# Substitutions in a minibinder against a phage head-tail connector

The surface covered by this 88-residue minibinder consists of a helix face, an exposed β-strand and neighbouring loops with several charged side chains. It belongs to a phage gp6-like head-tail connector protein from Mycobacteriaceae. The binder's fifth strand pairs with the target strand, while the rest of its sheet lies over the helix and loops.

Target sequence: MAAVTATQLGAYLNRTLNTTQADAVITMVTSLAESYTRGVGFTDHIPNSEIAAVVLGASARVISNARGLEFSEQYGPQSVAFHAAFGSWTVAEVFCLNRFRRRSA

Starting binder sequence: SYYFERILEFVKNNNPDYKEAAKFVEEIVKEIAKEKGVEVEIEKDDDKSFYEFSNGNKIALYAYKDNTIVLTMQEDGEVYFLMYTHQQ

This is the structural model for those sequences.
């Protein structure tokens, strides 16, 4: 199990990143993946290594299209809100995530 | 998103804990399902509430142990994200 980090994302992109923005994007994409698998492959919201690779790639895609991010607002201590044009998972990402997706009972 | 703005306003005005946020979000989910004529699949426990609508839209709400609360709304290719810490 390995959390995706802003350091990993910066290394992946070979770029210096705004850490606050990178952390928020990674958290968002991690949440999208956890929702997709209905919690399968996660422990305490931390993905397994296969899902982490998907999160890393999708986070890189989102942060590289930074113009699709609308402004965040801060509401009291330690808050952030924003809107992103995510689109959909790529075909390769779906193939990975589907291996972990819980089917309805 | 109209529904995201309502959740954001609720959070701004009330600084809810996970339980309070989950209760409000559940009401929003019911309104969406009725308005759009869609069914919803639910995965919930003490620190997460995941909603998947039959049209492919999704809402996820969950809490970390430090009372950081995350909401993600996926609607028609757009993602709305909210993260805040509940202070007692």
């Amino acid at each position: 199990m390995a959390a995706v980090t802003a350091t990993q994302l910066g290394a992946y992109l070979n770029r210096t990143l705004n850490t606050t923005q990178a952390d928020a994007v990674i958290t968002m994409v991690t949440s999208l993946a956890e929702s997709y698998t209905r919690g399968v492959g996660f422990t305490d919201h931390i993905p397994n290594s296969e899902i982490a690779a998907v999160v890393l790639g999708a986070s890189a895609r989102v942060i590289s299209n930074a113009r699709g991010l609308e402004f965040s607002e801060q509401y009291g201590p330690q808050s952030v809100a924003f809107h992103a044009a995510f689109g959909s998972w790529t075909v390769a990402e779906v193939f990975c995530l589907n291996r972990f997706r819980r089917r309805s009972a | 998103s109209y529904y995201f703005e309502r959740i954001l306003e609720f959070v701004k005005n009330n600084n809810p804990d996970y339980k309070e946020a989950a209760k409000f979000v559940e009401e929003i989910v019911k309104e969406i399902a009725k308005e759009k004529g869609v069914e919803v699949e639910i995965e919930k426990d003490d620190d997460k509430s995941f909603y998947e609508f039959s049209n492919g839209n999704k809402i996820a709400l969950y809490a970390y142990k430090d009372n950081t609360i995350v909401l993600t709304m996926q609607e028609d290719g757009e993602v709305y994200f909210l993260m805040y810490t509940h202070q007692q």

All structures here are computed, and each outcome is inferred from a model's assessment of the interface, not measured. Each candidate is built on and compared with the reference, the best design so far.

## 1. E43Q

What happens when E43Q removes a charge from binder strand 1?

The prediction is essentially unchanged, so the reference stays. Glu43 forms a salt bridge with target Arg102, whereas Gln43 rests against target Arg38, perhaps compensating.

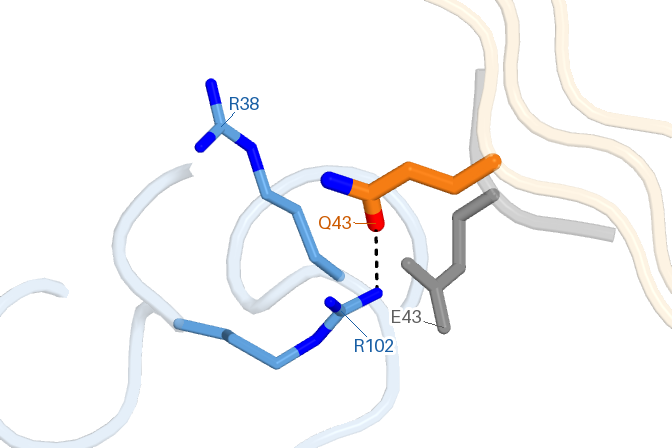
E43Q near target Arg38 and Arg102, with the old side chain gray, the new one orange and target residues blue. In every panel, a dashed line is a polar contact in that particular model; the description keeps to bonds found in a majority of the models.

## 2. E52W/Y84W

How do tryptophans on strands 2 and 5, E52W/Y84W, fare?

They come out behind in the prediction. Trp52 hydrogen-bonds to target Ser35 but gives up salt bridges to Arg38 and Arg101, possibly a poor trade. Trp84, like the tyrosine, touches target Ser79.

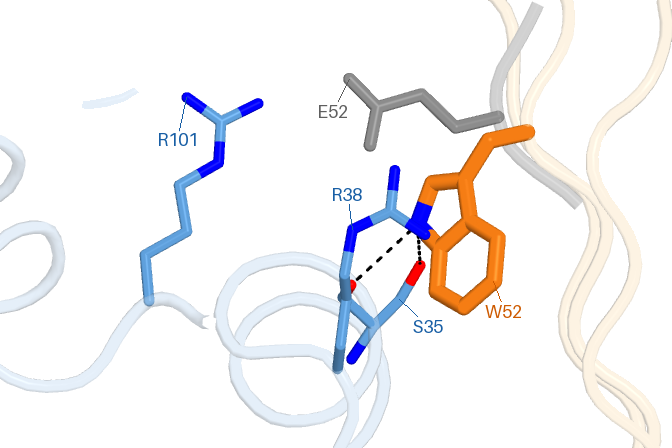
E52W with target Ser35, Arg38 and Arg101.

## 3. F50Y/L82M

Does F50Y/L82M, on the same two strands, help?

The predicted effect is negative. Tyr50 retains phenylalanine's contacts with target Ser35 and Arg38 but loses Glu34. Met82 lies against target Ala81, which leucine only grazes. Either substitution could be responsible.

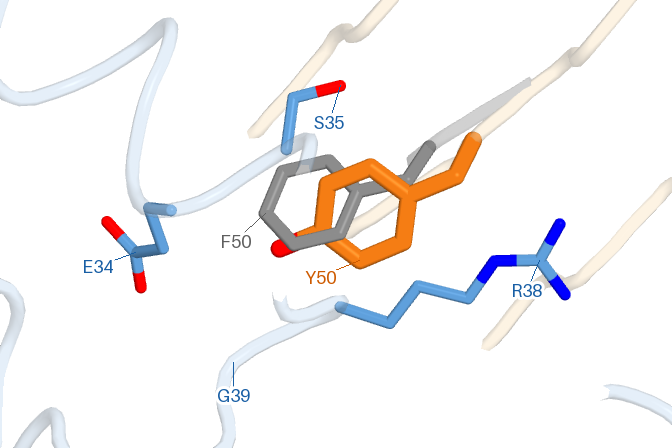
F50Y with target Glu34, Ser35, Arg38 and Gly39.

## 4. T72W

What does the added bulk of T72W do on strand 4?

It puts the candidate behind in the prediction. Trp72 preserves the hydrogen bond to target Ser31 and reaches Leu32 and Ser35. However, salt bridges to target Arg101 and Asp44 disappear elsewhere, suggesting that the large ring shifts the sheet.

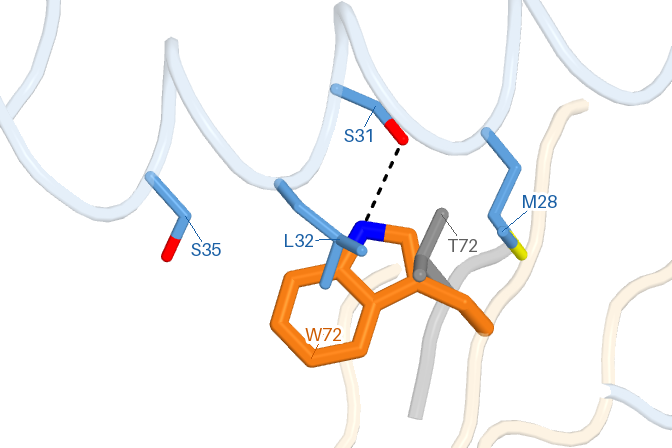
T72W with target Met28, Ser31, Leu32 and Ser35.

## 5. K12I/F81W

Where does K12I/F81W, in helix 1 and strand 5, land?

Far behind in the prediction. Ile12 keeps lysine's contact with target Tyr75. Trp81 still meets target Thr27, Met28 and Phe82 and adds a hydrogen bond to Ser31, but loses the backbone bond to Phe82. The larger ring may disturb strand pairing.

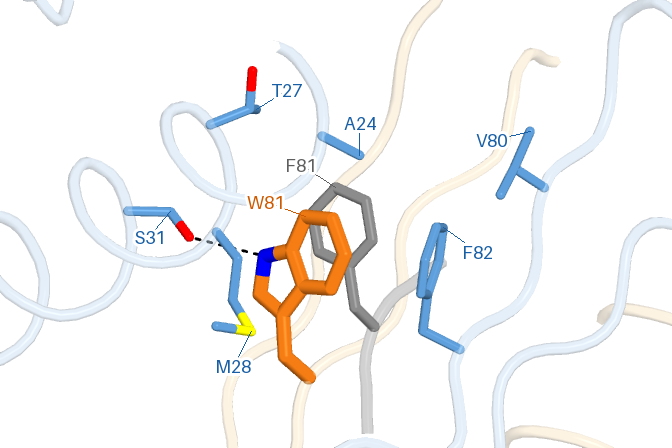
F81W with target Thr27, Met28, Ser31 and Phe82.

## 6. K58H/F81Y

What follows from K58H/F81Y on strands 3 and 5?

The predicted effect is strongly negative. Binder position 58 remains peripheral, and Tyr81 keeps phenylalanine's contacts. Hydrogen bonds to target His45 and Ser31 vanish elsewhere, but the local contacts do not explain so large a drop.

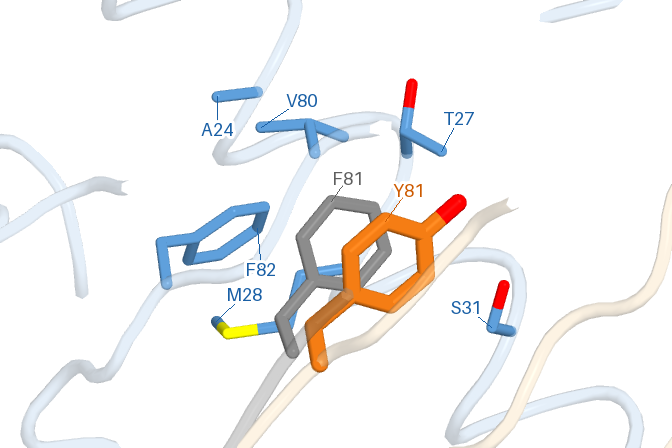
F81Y with target Thr27, Met28, Ser31 and Phe82.

## 7. Q74I/M83W

Is Q74I/M83W, on strands 4 and 5, an improvement?

No, it comes out behind in the prediction. Ile74 touches target Leu32 as glutamine does, although binder Val79 loses that contact. Trp83 keeps the backbone bond to target Val80, but its side chain leaves Val80 for Asp23, probably a poorer partner for a hydrophobic ring.

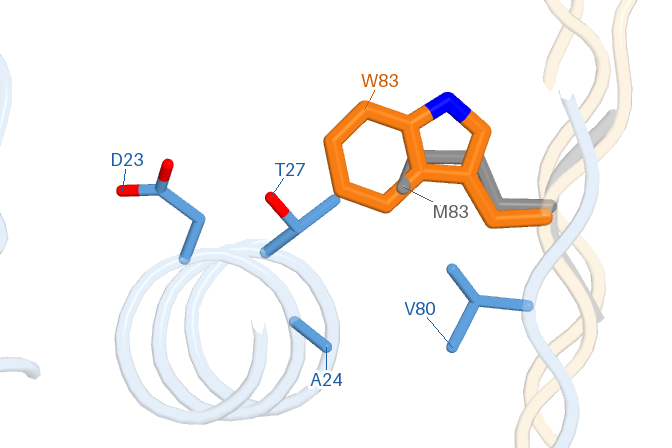
M83W with target Asp23, Ala24, Thr27 and Val80.

## 8. F81Y

What does F81Y do alone?

Its predicted effect is negative. Tyr81 holds on to target Thr27 and Phe82 but loses Met28, and binder Thr72 loses its bond to target Ser31. Since only a hydroxyl is added, this partly hydrophobic site appears to prefer a plain ring.

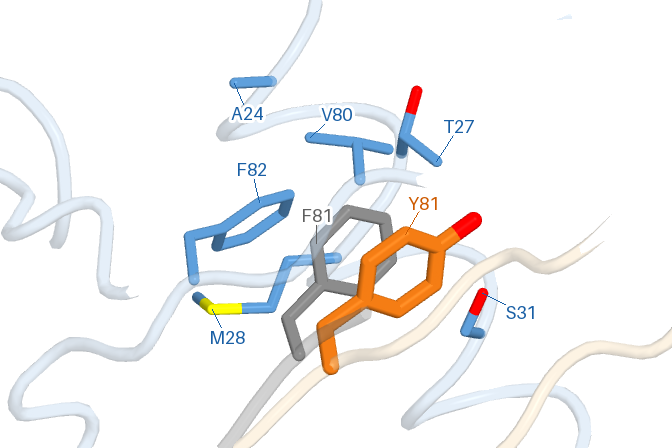
F81Y with target Ala24, Thr27, Met28 and Phe82.

## 9. E78L/F81Y

How does the strand 5 pair E78L/F81Y compare with the reference?

The pair falls behind in the prediction. Leu78 stays against target Ala85 but cannot make glutamate's hydrogen bond to His83. Tyr81 keeps the original contacts here, yet it is unfavorable alone, so leucine's contribution is uncertain.

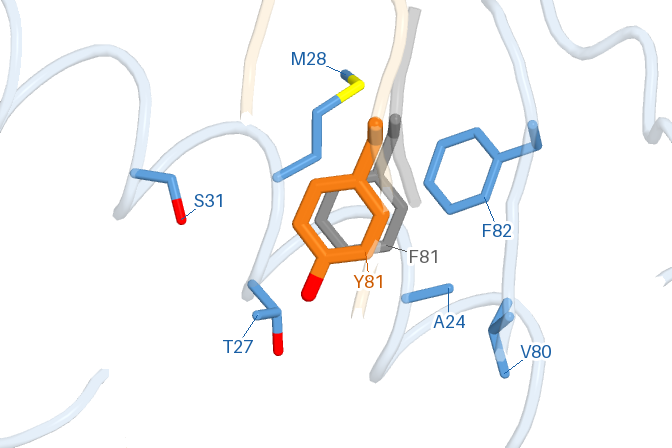
F81Y with target Thr27, Met28, Val80 and Phe82.

## 10. D47F/A60R

What if D47F/A60R enlarges side chains in a loop and strand 3?

A large negative effect is predicted. Asp47 skims target His45, while Phe47 finds no lasting partner. Arg60 presses on target Ser35, which alanine scarcely reaches, and binder Phe50 loses target Glu34 and Ser35. Crowding is a plausible cause.

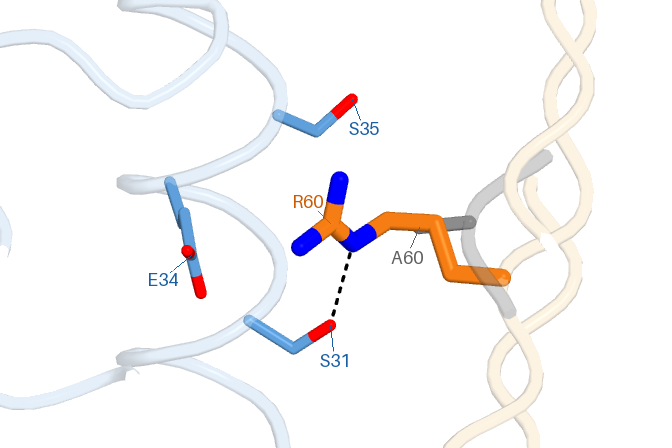
A60R with target Ser31, Glu34 and Ser35.

## 11. Q74I/Q87N

Does Q74I/Q87N, on strand 4 and the binder's tail, pay off?

It comes out behind in the prediction. Ile74 keeps the contact with target Leu32, and the tail residue brushes target Tyr75 instead of Pro77 and Gln78. Binder Lys58 approaches target Arg101 and binder Lys65 loses target Asp44, so poorer charge pairing may contribute.

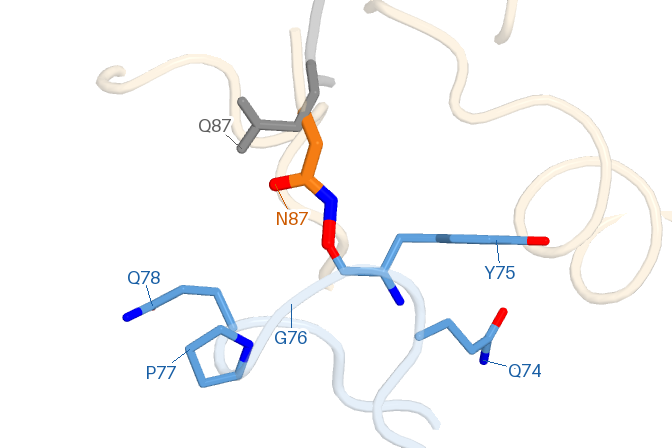
Q87N with target Tyr75, Pro77 and Gln78.

## 12. Y80W

What comes of exchanging aromatics on strand 5 with Y80W?

The predicted effect is positive, and this candidate becomes the reference. Both rings lie against target His83, but the broader indole may cover it better. Binder Thr85 also gains contact with target Gln78.

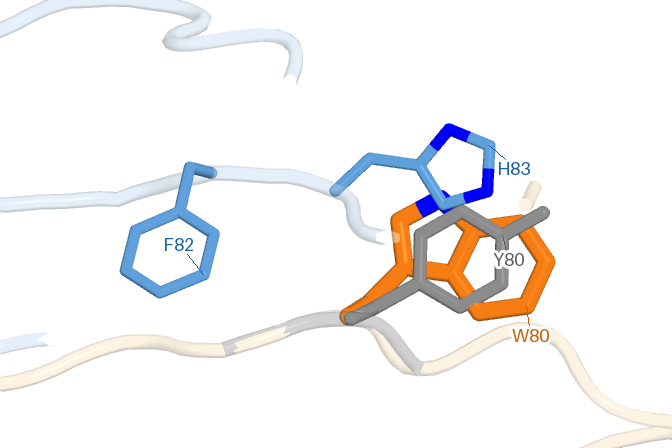
Y80W with target Phe82 and His83.

## 13. V11F

How does helix 1 respond to V11F?

The candidate comes out about level in the prediction and is not kept. Val11 only grazes target Tyr75 and Phe11 makes no consistent contact, as befits a peripheral position.

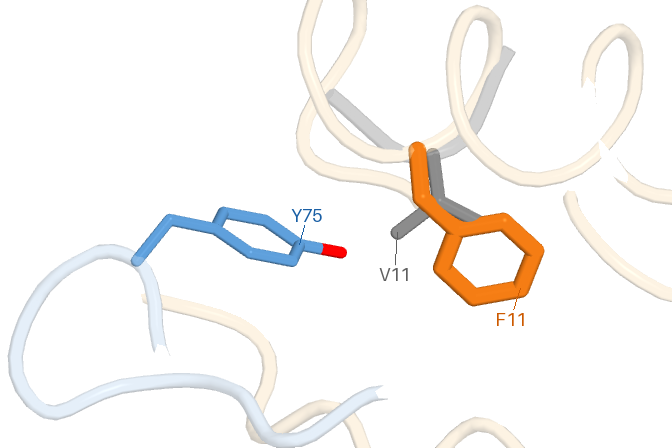
V11F with target Tyr75.

## 14. V70R/E78S

What results from V70R/E78S on strands 4 and 5?

The predicted effect is strongly negative. Arg70 exchanges valine's contact with target Thr27 for a hydrogen bond to Ser31 and a salt bridge to Glu34. Binder Tyr62 and Phe50 lose their packing there, suggesting competition. Ser78 still bonds to target His83 but no longer nestles against it or Ala85.

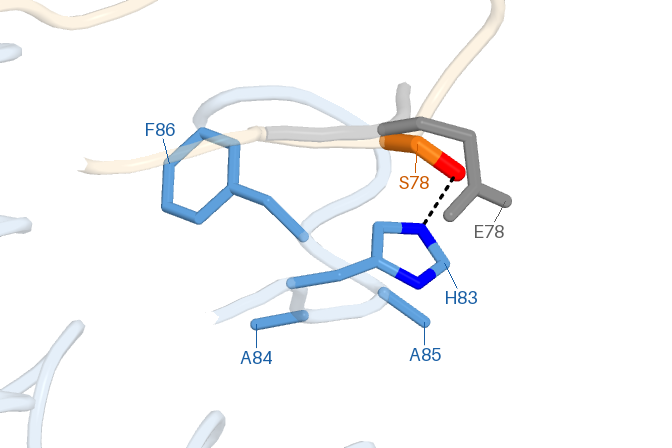
E78S with target His83, Ala84, Ala85 and Phe86.

## 15. K48F/E52D

How does K48F/E52D on strand 2 perform?

It finishes far behind in the prediction. Lys48 has faint target contacts, and Phe48 has none that persist. Asp52 keeps the salt bridge to target Arg38 but loses Arg101, which binder Lys58 now approaches. Repulsion may contribute, though neither substitution is isolated.

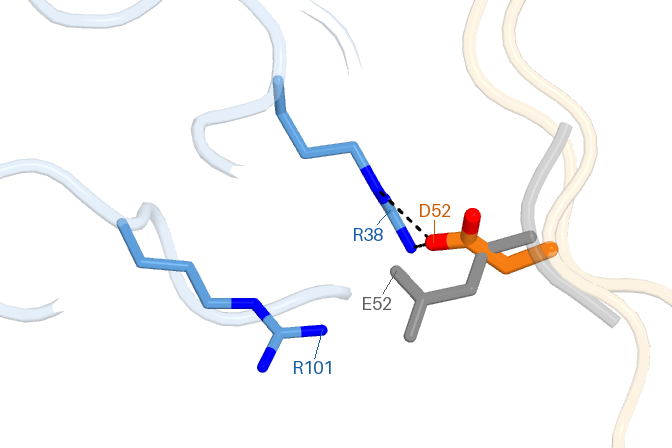
E52D with target Arg38 and Arg101.

## 16. F50Y/E78A

Which way does F50Y/E78A, on strands 2 and 5, move the design?

The predicted effect is negative. Tyr50 gains a hydrogen bond to the backbone of target Gly39 but again loses Glu34. Ala78 gives up glutamate's hydrogen bond and packing with target His83. Either loss could matter.

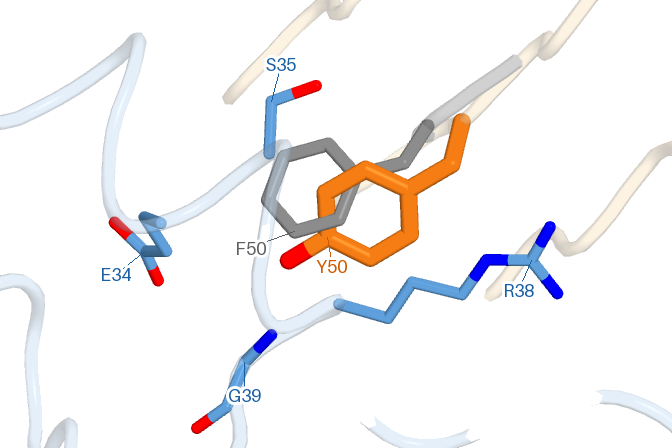
F50Y with target Glu34, Ser35, Arg38 and Gly39.

## 17. K12L/Y64F

What if K12L/Y64F makes helix 1 and strand 3 less polar?

The candidate comes out far behind in the prediction. Leu12 still touches target Tyr75 but cannot form the reference's salt bridge to Glu73. The ring at binder position 64 moves from target His45 to Thr27. The removed polar groups may help position the binder.

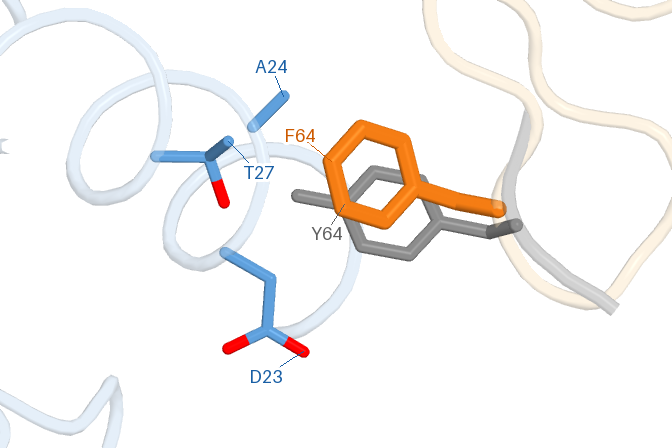
Y64F with target Asp23, Ala24 and Thr27, the old binder laid onto the new pose.

## 18. E52Q/E78D

What happens when E52Q/E78D neutralizes one acid and shortens another?

The pair comes out ahead in the prediction and joins Trp80 in the reference. Gln52 loses the salt bridges to target Arg38 and Arg101, while binder Glu43 picks up Arg38. Asp78 leaves target Ala85 but keeps its hydrogen bond and packing with His83. The contacts do not clearly explain the gain.

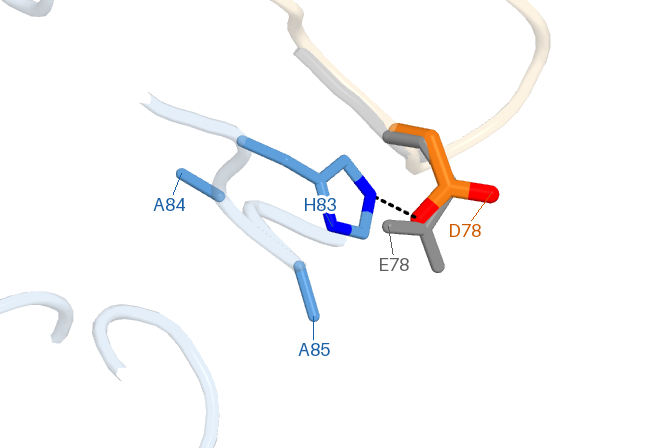
E78D with target His83, Ala84 and Ala85.

## 19. Q52E/M83Q

How does Q52E/M83Q, restoring the strand 2 acid and making strand 5 more polar, fare?

The predicted effect is positive, and both substitutions are kept. Glu52 regains its salt bridge to target Arg38. Gln83, like methionine, bonds through its backbone to target Val80. The restored charge pair may help, but the two contributions cannot be separated.

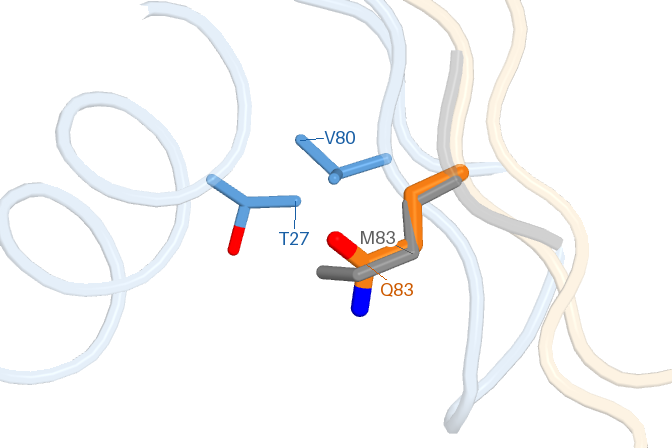
M83Q with target Thr27 and Val80.

## What this target wants from a binder

Candidate 19 is the best design, far ahead of the start in the prediction, with the net substitutions E78D/Y80W/M83Q.

Final binder sequence: SYYFERILEFVKNNNPDYKEAAKFVEEIVKEIAKEKGVEVEIEKDDDKSFYEFSNGNKIALYAYKDNTIVLTMQEDGDVWFLQYTHQQ

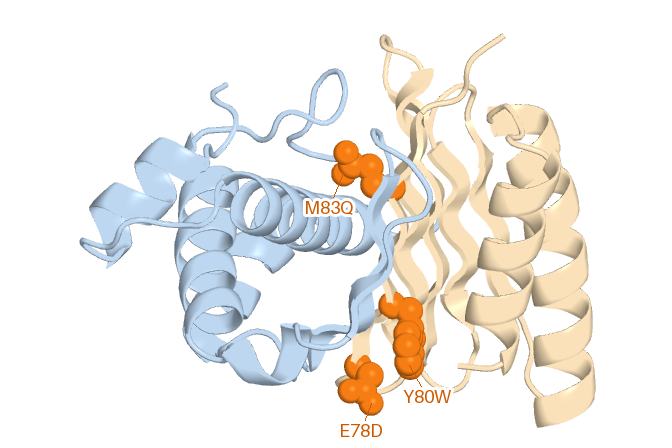
The final complex, with the target pale blue, the binder pale orange and side chains that differ from the start as orange spheres.

The predictions favor an edge strand whose backbone at binder positions 79, 81, 83 and 85 pairs with target Ala84, Phe82, Val80 and Gln78. Binder Val79 and Phe81 supply hydrophobic packing against the target helix. Beside target His83, tryptophan is preferred at binder position 80. Aspartate at 78 and glutamine at 83 do well, though only tested alongside other substitutions.

Across the sheet, the favored design keeps binder Phe50, Tyr62 and Tyr64 against the target helix and His45. Its glutamates at 41, 43 and 52 face target arginines, and its Lys65 pairs with target Asp44. The salt bridges of Glu52 appear dispensable in at least one setting.

The predictions discourage tyrosine at binder position 81 and tryptophan at 72. With less certainty, because they come in pairs, they also discourage tryptophan at 81, tyrosine at 50, arginine at 60 or 70, hydrophobic replacements for Lys12, and loss of the acid at 78. A new contact is best judged together with the ones it displaces.